The target is a DUF2442 domain-containing protein from Pseudomonadota, possibly a single domain of it, and the binder is a 125-residue nanobody.

Target sequence: MIKIANAESLHDRTIRLEFSDGTTGDYDLRPLIARGTEMVKPLEDMEFFQQFFLELGALCWPNGFELSGGGIQRRLREQGMLRPLDQVA

Starting nanobody: DVQLVESGGGLVQPGGSLRLSCAASGFTSNINFLGWFRQAPGKEREFIGAIIWSTGRTYYADSEQGRFTISRDNSKNTLYLQMNSLRPEDTAVYYCAKNRGVNVTVRDVNSYGYWGQGTLVTVSS

A model of the two together, with the target as the first chain:
């Protein structure tokens, strides 16, 4: 099972994620937020958006909204935005 | 950076009430979980409950539900633990704690990386 191992807020609703298989990508949540469903609507507020956390490898928000690590990784891969974790560090 | 200072401990009779305070500083723009733990002599540190600072959403250990209430005052950066109907078995050192990073299992002591020095509560007649 793919888990999110680390998450760092960038800007513009983008979060840099590191995955359990040694991959990383910058996940842009603006398309998801634009759907305007009840659970994602609070993420329109930047102060609330910044309160994400990781629980058991999922990306979570204080209102109970969560996204699976595997689901996010698959979307990043499909977009060509998944890369090996920091090779030059 | 992160500093947590508990106060309000003391001697109280069985059936009594006590309110503990935790003065907290060093909050981040990331998630801030603040929790209460206790440790009785010879026992492991026990989760009591926690609060998400930004929303006030609370979590409690099953064993403490109904007698203890967690709250916070944003203007004073202070976390509270209201303890009612106290029993001798509630005697312990009570600790305030904060999550270290964004990886948080709320009831897991290992998710908390910042701890106060503790305040002693003694429940005795």
């Amino acid at each position: 099972m793919i888990k999110i191992a680390n998450a760092e807020s960038l800007h513009d609703r983008t979060i840099r994620l590191e995955f359990s298989d040694g991959t990383t990508g910058d996940y842009d949540l603006r398309p998801l937020i634009a759907r305007g469903t009840e659970m994602v609507k609070p993420l329109e507020d930047m102060e609330f958006f910044q309160q994400f956390f990781l629980e058991l490898g999922a990306l979570c928000w204080p209102n109970g909204f969560e996204l699976s690590g595997g689901g996010i990784q698959r979307r990043l891969r499909e977009q060509g935005m998944l890369r090996p974790l920091d090779q030059v560090a | 950076d992160v500093q947590l200072v508990e106060s309000g401990g003391g001697l109280v009779q069985p059936g009594g009430s006590l309110r503990l305070s935790c003065a907290a500083s060093g909050f981040t723009s990331n998630i801030n979980f603040l929790g209460w733990f206790r440790q009785a002599p010879g026992k492991e540190r026990e989760f009591i409950g926690a609060i998400i600072w930004s929303t006030g959403r609370t979590y409690y250990a099953d064993s403490e539900q109904g007698r203890f209430t967690i709250s916070r005052d944003n203007s004073k950066n202070t976390l509270y633990l209201q303890m009612n109907s106290l029993r001798p078995e509630d005697t312990a050192v009570y600790y305030c704690a904060k999550n270290r990073g964004v990886n948080v299992t709320v009831r897991d002591v290992n998710s908390y990386g910042y701890w106060g020095q503790g305040t002693l509560v003694t429940v005795s007649s």

The site includes the target's F53–L54–E55 strand, a helix carrying Q51 and a loop carrying P62. Numbering runs sequentially along each chain, without an antibody scheme. All structures and binding effects here are computed, not measured. Each mutant is made from the best design so far, the baseline, and compared with it.

## F33N

Q: Binder F33, in CDR1, rests against target F53. How would you characterise binding after F33N?

A: Severely impaired in the prediction, so the baseline stands. No reliable pose emerges. A small polar amide is probably a poor partner for the target's aromatic ring.

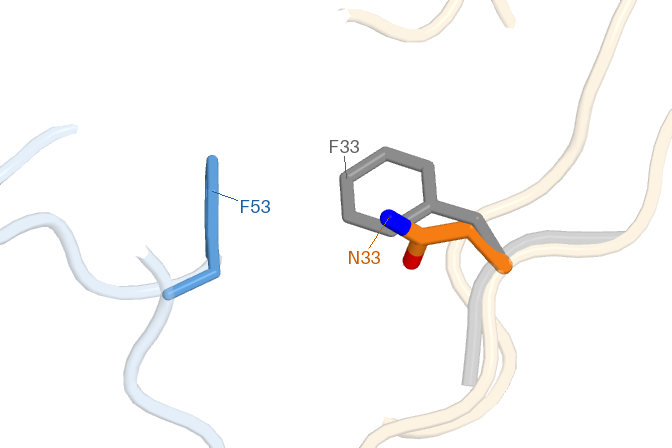
F33N overlaid on the baseline pose near target F53, with the old side chain gray, the new one orange and the target blue. These views use one predicted model apiece and draw its polar contacts as dashes; the text counts only contacts that most of the models share.

## V102I

Q: Binder V102, in CDR3, shares a backbone hydrogen bond with target L54. Is binding lower or higher after V102I?

A: Predicted binding is higher, and this mutant becomes the baseline. Isoleucine keeps the bond and adds packing against target A7 and F52. Its extra carbon likely reaches nonpolar surface that valine leaves uncovered.

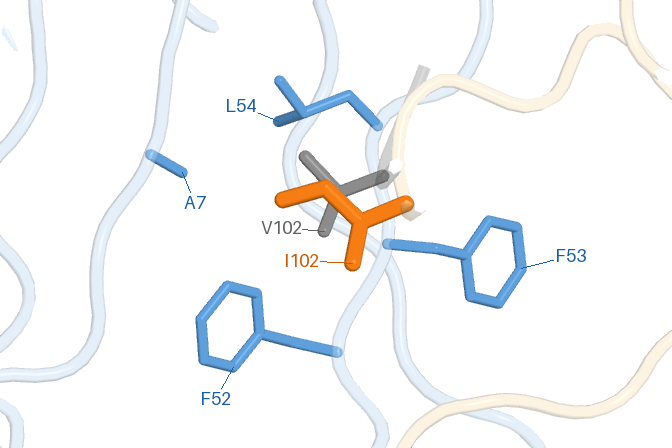
V102I with target A7, F52, F53 and L54.

## V104H

Q: Binder V104 also pairs its backbone with target L54. Imagine changing the baseline only by V104H. How would affinity compare?

A: Lower affinity is predicted, so valine stays. Histidine only grazes L54, and the hydrogen bond is gone. That loss seems to outweigh gains elsewhere, including a salt bridge from binder R107 to target E55.

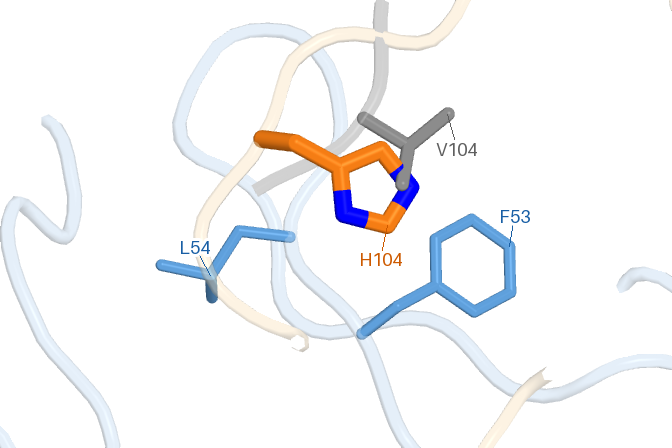
V104H with target F53 and L54.

## F33I

Q: Return to binder F33, against target F53. If F33I went in, would the complex be more or less stable?

A: More stable, as modelled, and the edit joins the baseline. Isoleucine still meets F53, but the pose shifts. Binder R57 reaches target G64 and binder Y59 reaches target F53 and E55, while some contacts lapse, including binder S54's hydrogen bond to target Q51. A less bulky hydrophobic group may let the nanobody settle better.

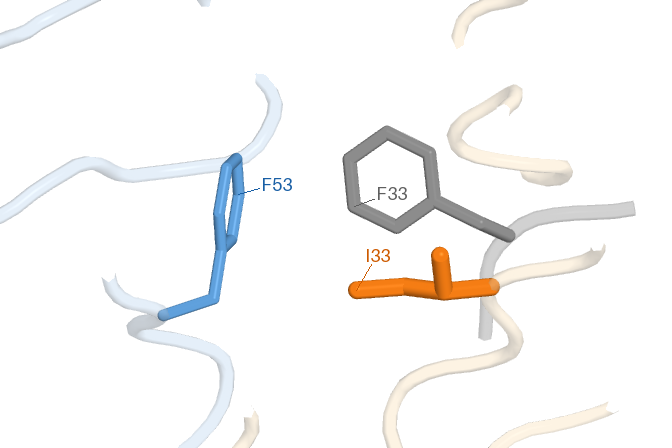
F33I beside target F53.

## T105A

Q: Binder T105, in CDR3, lies against target L54. What does T105A do to binding?

A: Predicted binding is essentially unchanged, and the baseline keeps threonine. Alanine also touches L54, suggesting that the hydroxyl and extra methyl contribute little.

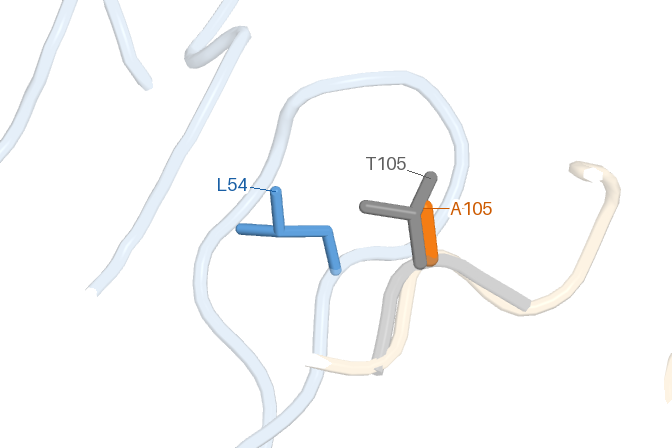
T105A beside target L54.

## V104M

Q: Does V104M, at the binder valine whose backbone pairs with target L54, lower or raise binding?

A: It lowers computed binding and is set aside. Methionine preserves the bond, but binder V106 loses its own backbone bond to L54, and binder T105 loses its packing there. Despite gains elsewhere, the longer side chain appears to unsettle its neighbours.

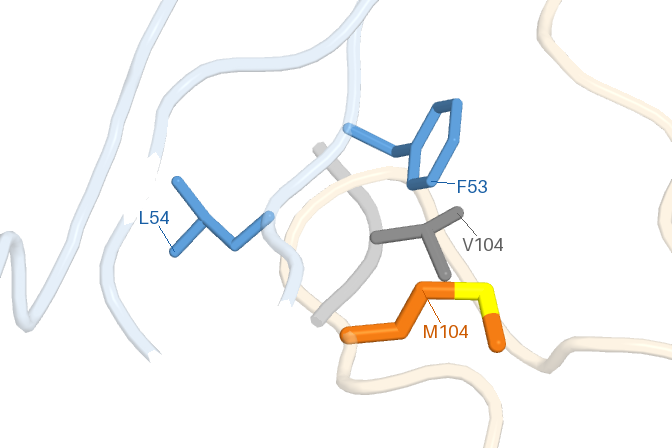
V104M with target F53 and L54.

## I33V

Q: Binder I33 contacts target F53. Picture a mutant differing only by I33V. How does its affinity compare?

A: It is predicted to be lower, so isoleucine remains. Valine holds no lasting target contact, and the pose shifts, undoing the packing gained with F33I. It is probably just too short to reach F53.

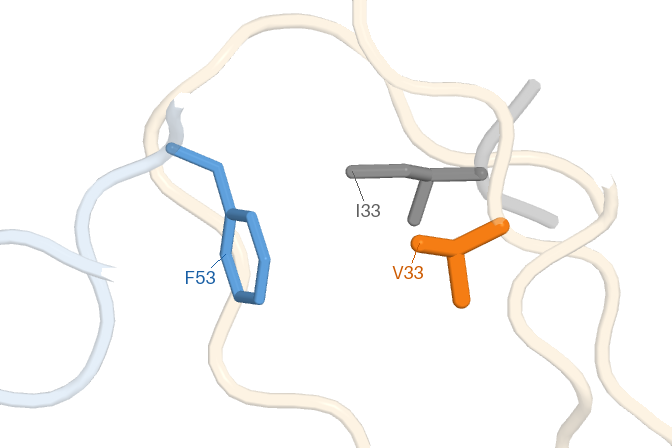
I33V beside target F53.

## S29L

Q: Binder S29, in CDR1, only brushes target E47 and Q51. Would S29L make the complex more or less stable?

A: Less stable in the model, and serine stays. Leucine finds no steady partner. Binder N30 gains contact with target Q51, but binder I31 leaves target F53. A greasy group at this polar edge may disturb the loop for little return.

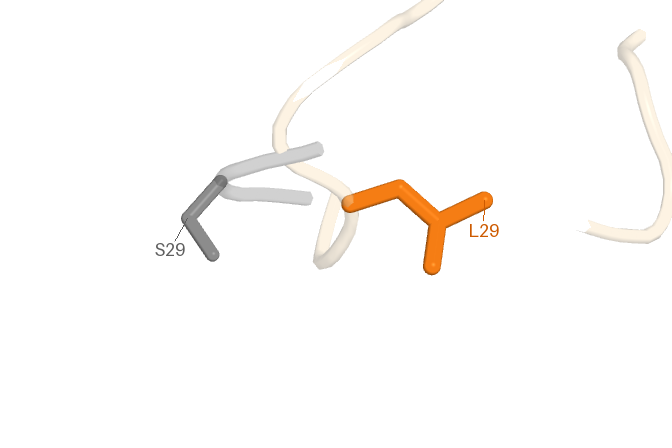
S29L, with the previous binder overlaid on the new pose.

## V104Y

Q: Take binder V104 again, with its backbone bond to target L54. How would you describe binding after V104Y?

A: Greatly impaired, by prediction, and the edit is dropped. The mutant cannot be placed with confidence. Together with histidine and methionine, tyrosine suggests that larger side chains serve this position less well than compact, beta-branched valine, which favors an extended backbone.

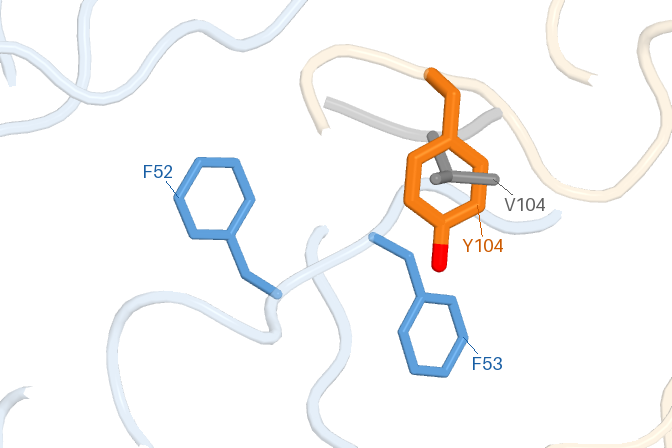
V104Y overlaid on the baseline pose near target F52 and F53.

## R57E

Q: Binder R57, in CDR2, lies against target N63 and G64 and hydrogen-bonds to the N63 backbone. Is binding lower or higher after R57E?

A: Far lower in the prediction, so arginine stays. There is no trustworthy pose to inspect. Glutamate reverses the charge and cannot donate a side-chain hydrogen bond to a backbone carbonyl, and either could matter.

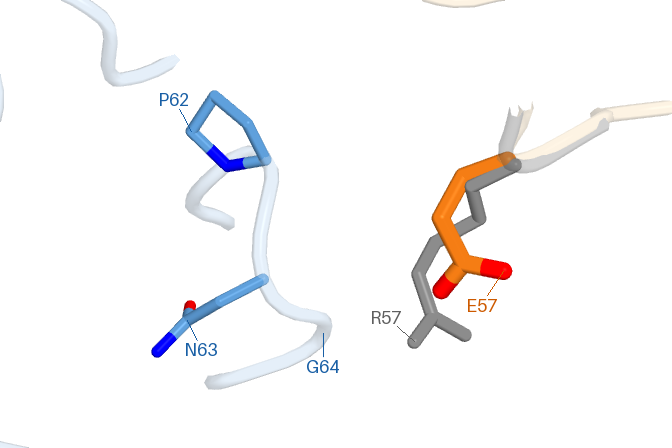
R57E overlaid on the baseline pose near target P62, N63 and G64.

## I31S

Q: Binder I31, in CDR1, touches target Q51 and F53. Suppose the only edit is I31S. How does affinity compare?

A: Expected affinity is comparable, and the baseline is retained. Serine keeps the Q51 contact but loses F53. Binder V104 now meets that ring, which may compensate.

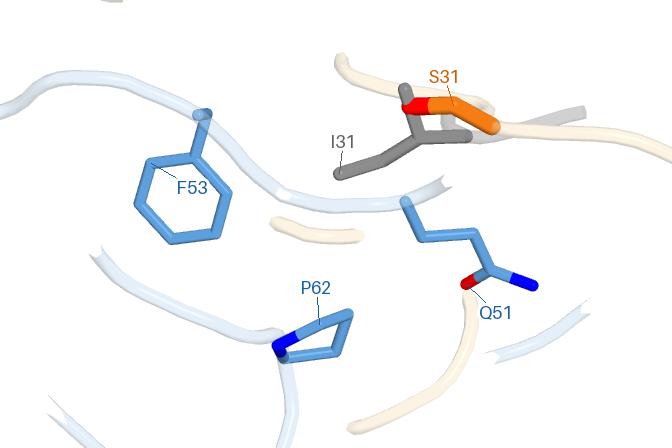
I31S with target Q51, F53 and P62.

## I31R

Q: If I31R replaced that same isoleucine beside target Q51 and F53, would the complex gain or lose stability?

A: It is predicted to lose a great deal, so the edit is not kept. No dependable pose is found. Since serine is tolerated, the likely difficulty is arginine's length or charge rather than polarity alone.

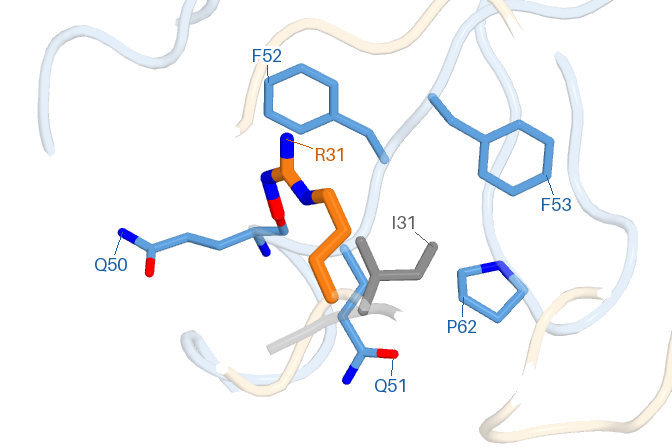
I31R with target Q50, Q51, F52, F53 and P62.

## I52R

Q: Binder I52, in CDR2, nestles against target F53 and P62. What is the binding outcome of I52R?

A: Modelled binding is badly impaired, and isoleucine stays. The pose is uncertain, but placing a charge against these nonpolar rings would plausibly strip it of water without offering a partner.

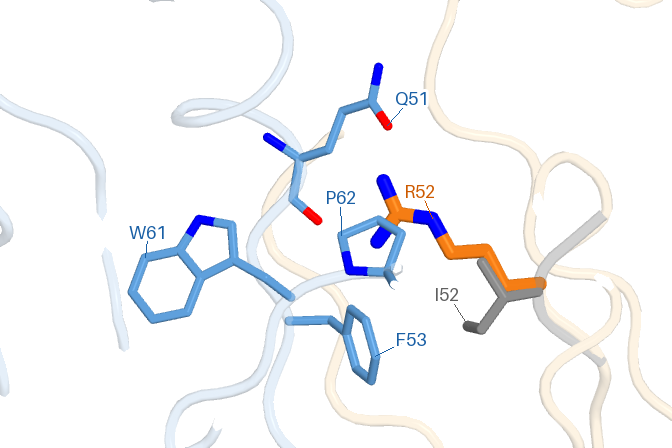
I52R overlaid on the baseline pose near target Q51, F53, W61 and P62.

## S54W

Q: Binder S54, in CDR2, currently just skims target P62. Is binding lower or higher with S54W?

A: Much lower, as computed, so the baseline holds. Tryptophan does pack against target E47, F48 and Q51, but CDR3 loses contacts with target L54 and L56, including binder V106's backbone bond. Accommodating the big ring at the helix may pull the nanobody away from the strand.

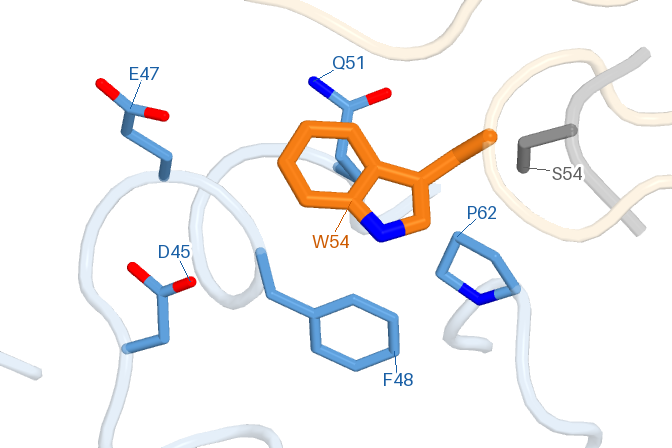
S54W with target E47, F48, Q51 and P62.

## V106M

Q: Binder V106 touches target F53 and pairs its backbone with target L54. Imagine the baseline with V106M alone. How would affinity compare?

A: Higher affinity is predicted, making this the new baseline. Methionine keeps the F53 contact, and its backbone now bonds to target E55. Binder I31, S54 and I102 regain contacts with target P62, Q51 and A7 respectively, while binder Y59 and T105 lose packing. The flexible side chain may permit a better overall fit, though the contacts single out no cause.

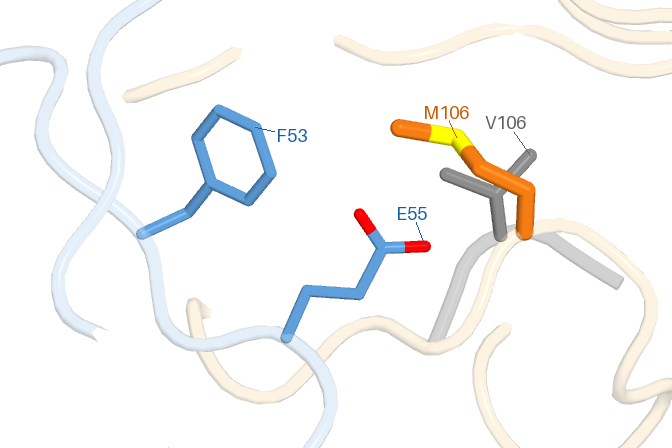
V106M near target F53 and E55, with the previous binder overlaid on the new pose.

## S54G

Q: Binder S54 now hydrogen-bonds to target Q51. With S54G, would the complex be more or less stable?

A: Less stable by prediction, so serine is kept. Glycine makes no persistent target contact. Given the tryptophan result, this position seems to suit a small side chain that can still hydrogen-bond.

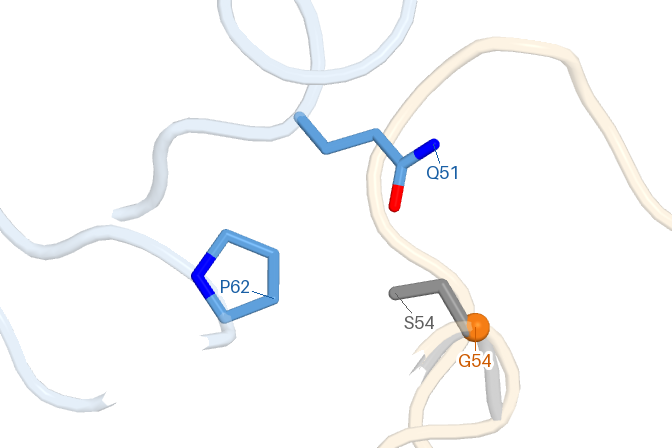
S54G with target Q51 and P62.

## R57Q

Q: In this baseline, binder R57 makes only glancing contact with target P62, N63 and G64. How would you characterise binding after R57Q?

A: Sharply impaired in the model, and arginine remains. Glutamine has no stable target contact. Binder I31, I33 and S54 lose their hold on target P62, F53 and Q51 respectively, although binder S29 gains a backbone bond to Q51. Both this edit and R57E suggest that arginine's charge or reach matters, but its light contacts do not explain so large an effect.

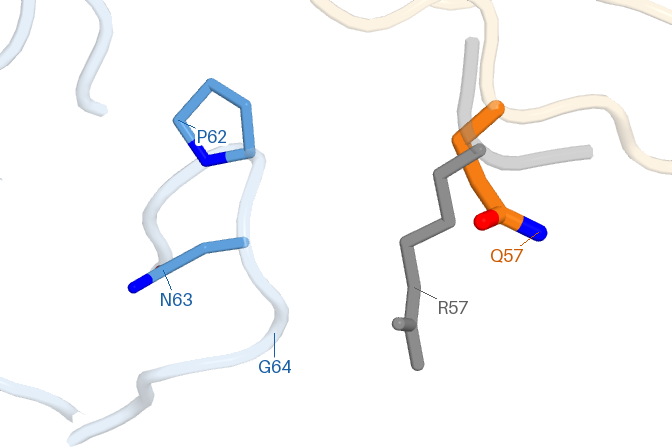
R57Q with target P62, N63 and G64.

## The resulting design

The best design carries F33I/V102I/V106M and is predicted to bind far better than the start, with moderate confidence in its modelled interface.

Final sequence: DVQLVESGGGLVQPGGSLRLSCAASGFTSNINILGWFRQAPGKEREFIGAIIWSTGRTYYADSEQGRFTISRDNSKNTLYLQMNSLRPEDTAVYYCAKNRGINVTMRDVNSYGYWGQGTLVTVSS

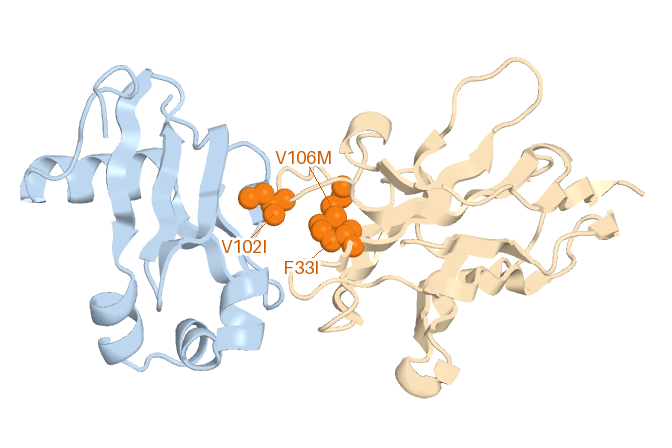
The whole final complex, with the target pale blue, the binder pale orange and side chains that differ from the start as orange spheres.

What does this target want from a binder? The predictions favor aliphatic side chains around target F53, supplied by binder I31, I33, I52, I102 and M106. Size matters: isoleucine does best among those tried at 33 and 102, and methionine beats valine at 106. They also favor backbone pairing with target L54 through binder 102 and 104, with compact valine at 104.

Around that core, the favored binder has serine at 54 bonding to target Q51, threonine at 55 (never varied) bonding to the target P62 backbone, and arginine at 57. Binder positions 31 and 105 tolerate the smaller residues tried. The predictions argue against arginine at binder 31 or 52, asparagine or valine at 33, leucine at 29, extra bulk at 54 or 104, glycine at 54, and giving up the positive charge at 57.